Student: The target is a RelE/StbE family mRNA interferase toxin from a type II toxin-antitoxin system of Candidatus Paceibacterota, possibly just one domain of it. How does the starting design, an 84-residue minibinder, sit on it?

Target sequence: MQIVYLPKTKKHLKKIDKKYLPRIFEAIELLVKTPDSGKSLVGRLHGKRSLKVWPYRVVYSIQPKQSLIVIEAVQHRKDIYR

Starting design: MKAKSSSDRLVRMPLNIIVYTDYGIPVRIRYRDGIITIHWRDDGRERIRLRFPLDGDITRDQIAAMIWIGLDIADRIDDRLDKQ

Tutor: The binder's first strand pairs with a target strand, making backbone hydrogen bonds to target Ile3 and Tyr5. Its helix covers target Leu13, Leu21, Pro22 and Phe25, and salt bridges reach target Lys10, Lys14 and Glu26. These structures are computed, and every effect on binding is a judgement drawn from the modelled interface, not a measurement.

Student: What happens on changing binder tyrosine 20 to phenylalanine?

Tutor: Predicted binding is about the same, so the start remains the working design. Either ring rests against target Val4 and Pro7, and the backbone still pairs with target Tyr5. The hydroxyl appears to add little.

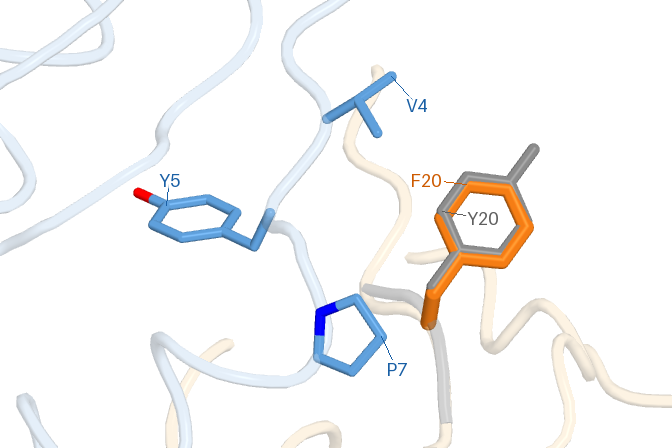
Binder tyrosine 20 to phenylalanine, with the old side chain gray, the new one orange, and target Val4, Tyr5 and Pro7 blue. Dashes in these pictures mark polar contacts in a single prediction; the discussion ignores those that don't recur across predictions.

Student: What about lysine 2 to serine, leucine 15 to isoleucine and tryptophan 68 to glycine?

Tutor: This variant has weaker predicted binding and is set aside. Binder Lys2 has no steady contact, Leu15 meets target Glu29, and Trp68 lies against target Lys14, Lys18 and Leu21. The variant cannot be placed confidently. Glycine removes a broad ring and can loosen a helix, but the blame cannot be assigned to one replacement.

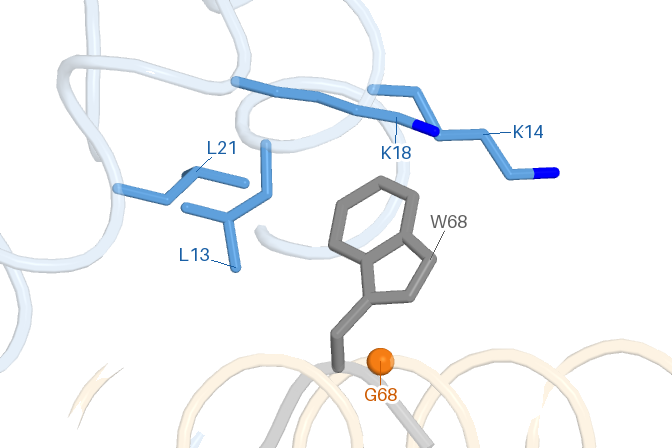
Binder tryptophan 68 to glycine, beside target Leu13, Lys14, Lys18 and Leu21.

Student: And isoleucine 17 to leucine, arginine 60 to isoleucine and isoleucine 67 to tyrosine?

Tutor: Predicted binding is much weaker. In the working design, Ile17 touches target Tyr5 and Glu29, Arg60 forms a salt bridge with target Glu26, and Ile67 meets target Phe25. Losing the bridge or crowding the phenylalanine could matter, but the variant has no reliable placement to show it.

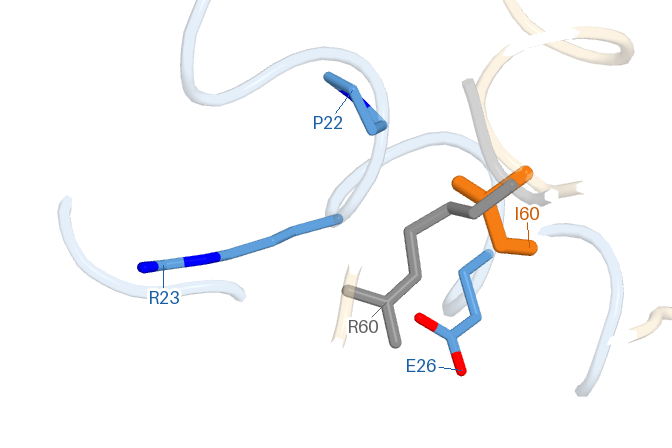
Binder arginine 60 to isoleucine, near target Pro22, Arg23 and Glu26.

Student: How does isoleucine 18 to tyrosine fare?

Tutor: It makes predicted binding far weaker. Binder Ile18 lies against target Gln2 while its backbone bonds to target Ile3 and Tyr5. With tyrosine, the docking becomes uncertain. Perhaps the compact, branched isoleucine supports the strand pairing where a long ring fits poorly.

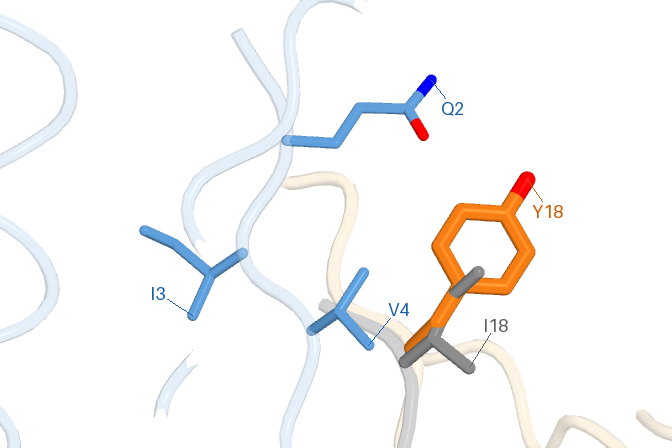
Binder isoleucine 18 to tyrosine, alongside target Gln2, Ile3 and Val4.

Student: In the helix, what about alanine 64 to aspartate with alanine 74 to isoleucine?

Tutor: Much weaker binding is predicted. Binder Ala64 sits against target Pro22 and Phe25, and Ala74 against target Lys10, whereas the variant finds no dependable position. Burying a charge against nonpolar rings is usually costly, and isoleucine may be too bulky, though neither is tested separately.

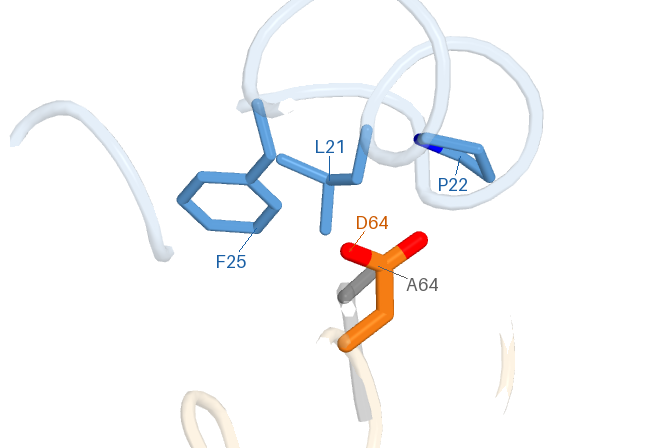
Binder alanine 64 to aspartate, facing target Leu21, Pro22 and Phe25.

Student: What does tryptophan 68 to glutamine do?

Tutor: Here predicted binding becomes much weaker, and the complex is no longer modelled with confidence. Glutamine offers less surface to target Lys14, Lys18 and Leu21, so this particular working design may depend on the ring's packing.

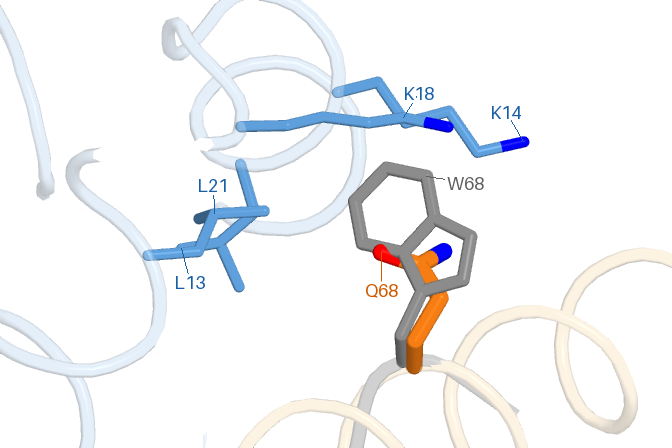
Binder tryptophan 68 to glutamine, with target Leu13, Lys14, Lys18 and Leu21.

Student: And leucine 15 to phenylalanine?

Tutor: The variant is far weaker in predicted binding. Binder Leu15, on the first strand, leans on target Glu29. A rigid ring may not fit that space, although there is no trustworthy arrangement to confirm a clash.

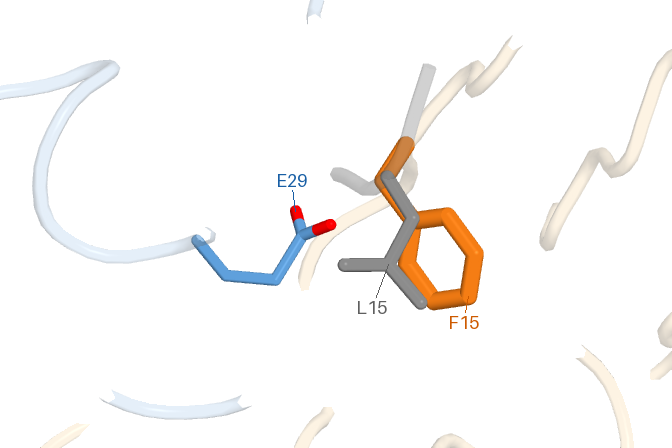
Binder leucine 15 to phenylalanine, next to target Glu29.

Student: What about aspartate 75 to glutamate?

Tutor: Predicted binding is stronger, and this becomes the working design. The helix residue keeps its salt bridge to target Lys14 and now also packs against that lysine. The extra methylene plausibly gives the same charge a more comfortable reach.

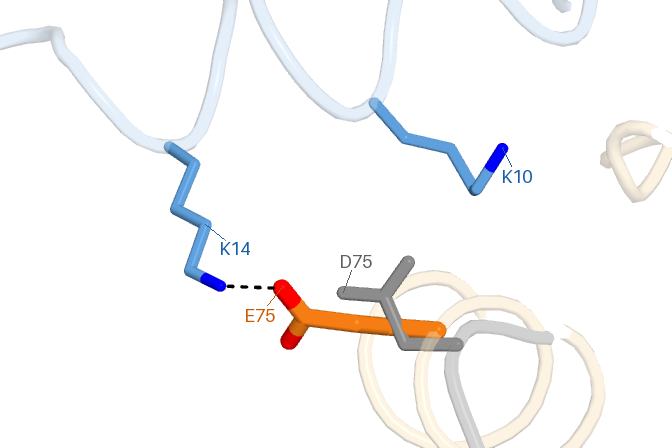
Binder aspartate 75 to glutamate, near target Lys10 and Lys14.

Student: With Glu75 in place, what does threonine 21 to alanine do?

Tutor: It gives weaker predicted binding, so threonine stays. Both residues only graze target Pro7 and Lys10, so the contacts don't explain it. Threonine's greater preference for strands is one possibility.

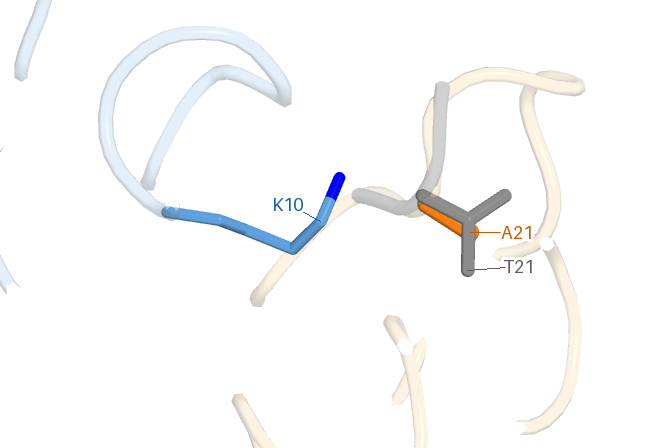
Binder threonine 21 to alanine, beside target Lys10.

Student: How about isoleucine 17 to methionine with leucine 71 to arginine?

Tutor: Predicted binding comes out much weaker. Binder Ile17 normally meets target Tyr5 and Glu29, while Leu71 rests on target Lys10 and Leu13. The variant's placement is uncertain, but arginine would bring positive charge beside a lysine and a nonpolar leucine. That seems unfavorable, and methionine may contribute too.

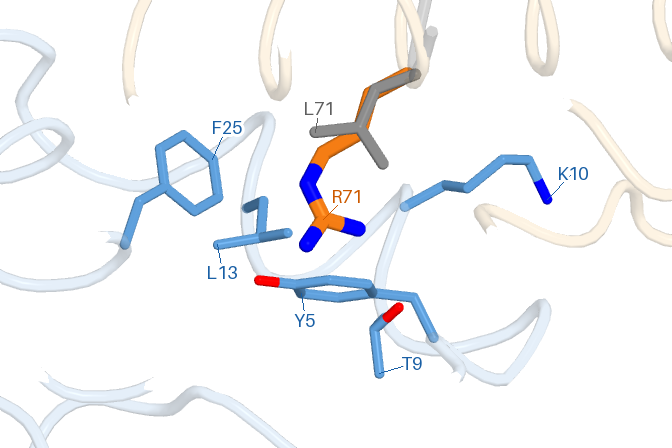
Binder leucine 71 to arginine, overlaid on the working design's pose, with target Tyr5, Thr9, Lys10, Leu13 and Phe25.

Student: And methionine 13 to tyrosine with isoleucine 63 to leucine?

Tutor: Together they make predicted binding stronger, and both join the working design. In the binder's loop, Met13 touches target Val32 and Lys33 at this stage, and tyrosine retains the lysine contact. In its helix, Ile63 only brushes target Glu29, whereas leucine reaches target Phe25. That added nonpolar packing is a plausible cause, but the credit belongs to the pair.

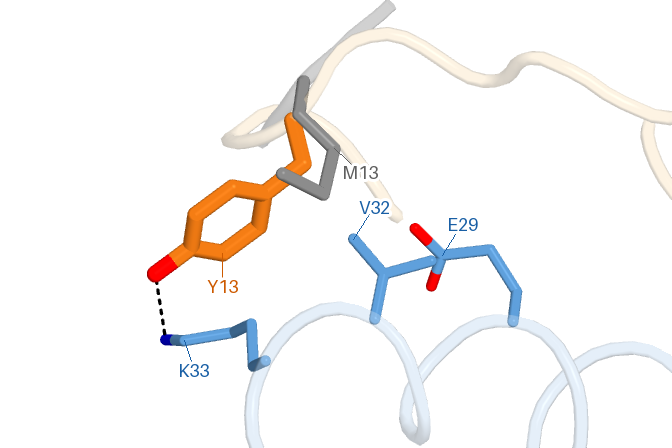
Binder methionine 13 to tyrosine, with target Glu29, Val32 and Lys33.

Student: What comes of aspartate 61 to glutamate?

Tutor: Predicted binding is essentially unchanged, and aspartate stays. Either side chain on this helix position scarcely reaches target Pro22, so the added length seems to find no partner.

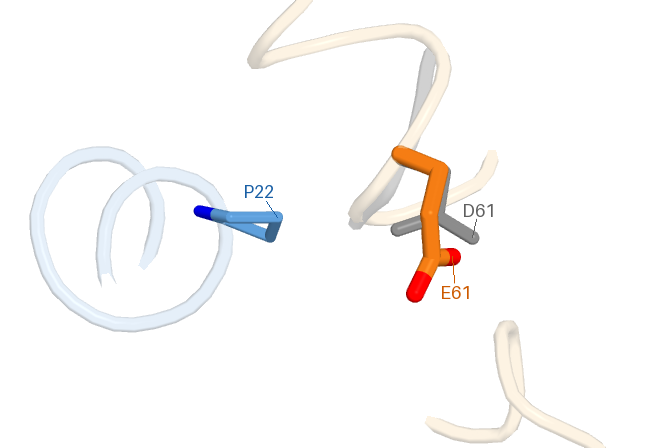
Binder aspartate 61 to glutamate, near target Pro22.

Student: What about asparagine 16 to aspartate, tyrosine 20 to methionine and tryptophan 68 to glutamine?

Tutor: Stronger binding is predicted, and all three are carried forward. Binder Asp16 keeps the hydrogen bond to target Gln2 and the backbone pairing with target Ile3. Binder Met20 holds on to target Tyr5 and Pro7 but gives up Val4. Binder Gln68 loses the tryptophan's packing and merely skims target Leu21.

These contacts don't explain the gain. The same glutamine sharply weakens predicted binding in the starting design, so its effect appears to depend on the rest of the binder. Possibly Leu63 and Glu75 now help secure the helix.

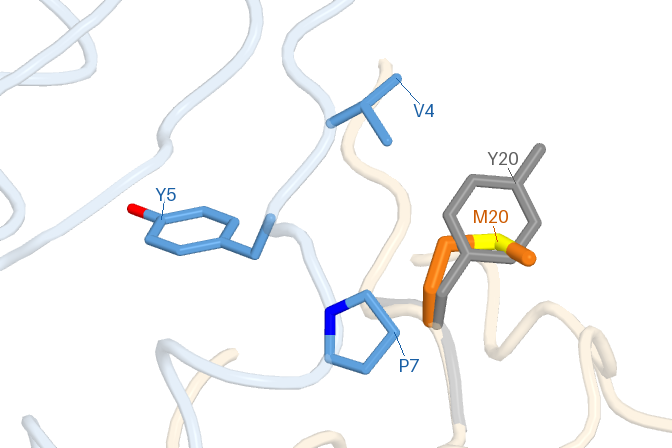
Binder tyrosine 20 to methionine, alongside target Val4, Tyr5 and Pro7.

Student: How do arginine 28 to lysine, arginine 60 to proline and isoleucine 67 to alanine fare?

Tutor: They leave predicted binding much weaker. Binder position 28, on the second strand, loses a faint contact with target Gln2. Binder Pro60 still touches target Glu26, but the salt bridge and the packing with target Pro22 are gone. Binder Ala67 meets target Phe25 with a smaller side chain, and binder Ala74 loses target Lys10. The missing bridge and reduced nonpolar bulk are reasonable suspects, though their effects cannot be separated.

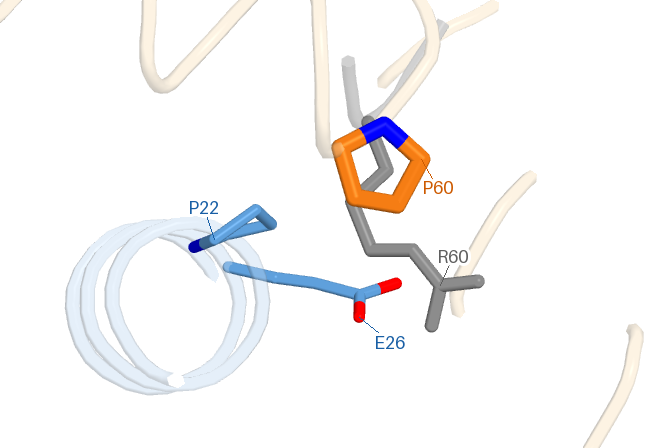
Binder arginine 60 to proline, beside target Pro22 and Glu26.

Student: And serine 7 to aspartate with isoleucine 67 to valine?

Tutor: Predicted binding holds about level, so neither is adopted. Binder Val67 keeps target Phe25 and also touches target Tyr5, suggesting that a smaller branched residue fits. The binder's loop position 7 loses a glancing contact with target Glu26, and its Ala74 comes away from target Lys10.

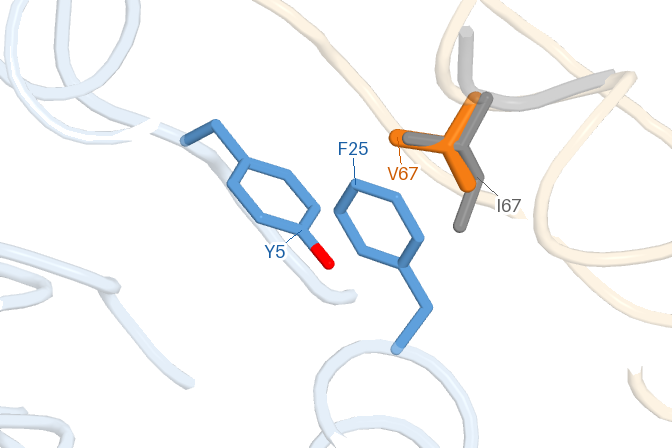
Binder isoleucine 67 to valine, with target Tyr5 and Phe25.

Student: What does serine 7 to aspartate do alone?

Tutor: It makes no appreciable difference to predicted binding, and the working design stands. The light touch on target Glu26 disappears again, as does the contact between binder Ala74 and target Lys10, so neither seems essential.

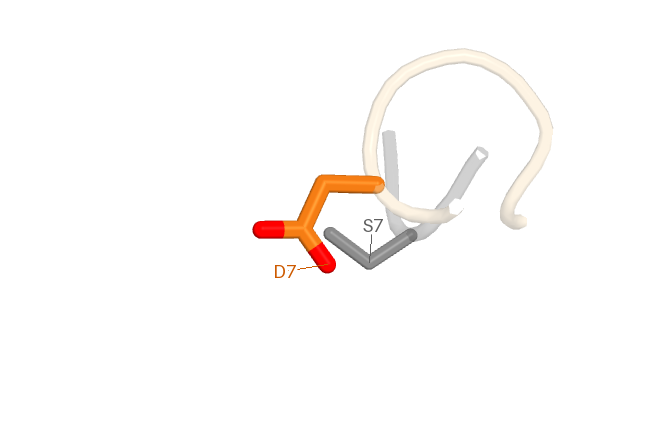
Binder serine 7 to aspartate, with no target residue close enough to be drawn.

Student: Which design is best overall?

Tutor: It is the working design carrying Tyr13, Asp16, Met20, Leu63, Gln68 and Glu75. Its predicted binding is much stronger than the start's, and its interface is modelled with confidence.

Final design: MKAKSSSDRLVRYPLDIIVMTDYGIPVRIRYRDGIITIHWRDDGRERIRLRFPLDGDITRDQLAAMIQIGLDIAERIDDRLDKQ

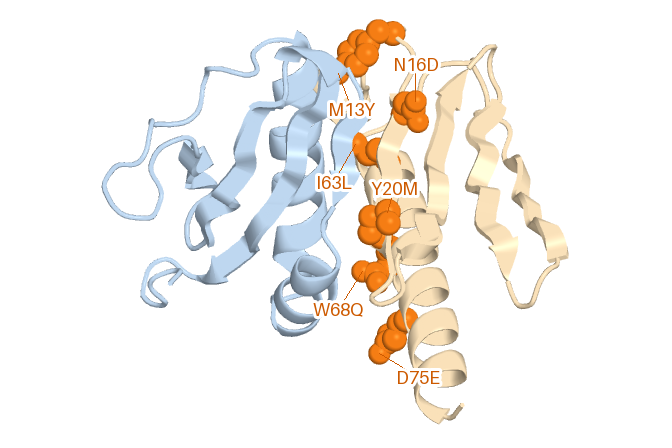
The whole final complex, with the target pale blue, the binder pale orange and the side chains that differ from the start as orange spheres.

Student: So what does this target want from a binder?

Tutor: The predictions favor a strand whose positions 16, 18 and 20 pair with the backbone of target Ile3 and Tyr5. Along that binder strand, they favor aliphatic side chains at 15, 17 and 18 and threonine at 21, while 20 accepts an aromatic ring or methionine.

On the binder's helix, they favor nonpolar Leu63, Ala64 and isoleucine or valine at 67 around target Phe25, with binder Leu71 against target Leu13. Complementary charges border that patch: binder Asp22 and Asp78 meet target Lys10, binder Arg60 meets target Glu26, and glutamate suits target Lys14 better than aspartate at binder position 75.

They disfavor phenylalanine at binder position 15, tyrosine at 18 and alanine at 21. Charge at 64 or 71 and the loss of Arg60 also look risky, though that evidence comes only from combined replacements. Giving up the binder's Trp68 is tolerated only in some settings, so it needs judging alongside the rest of the design.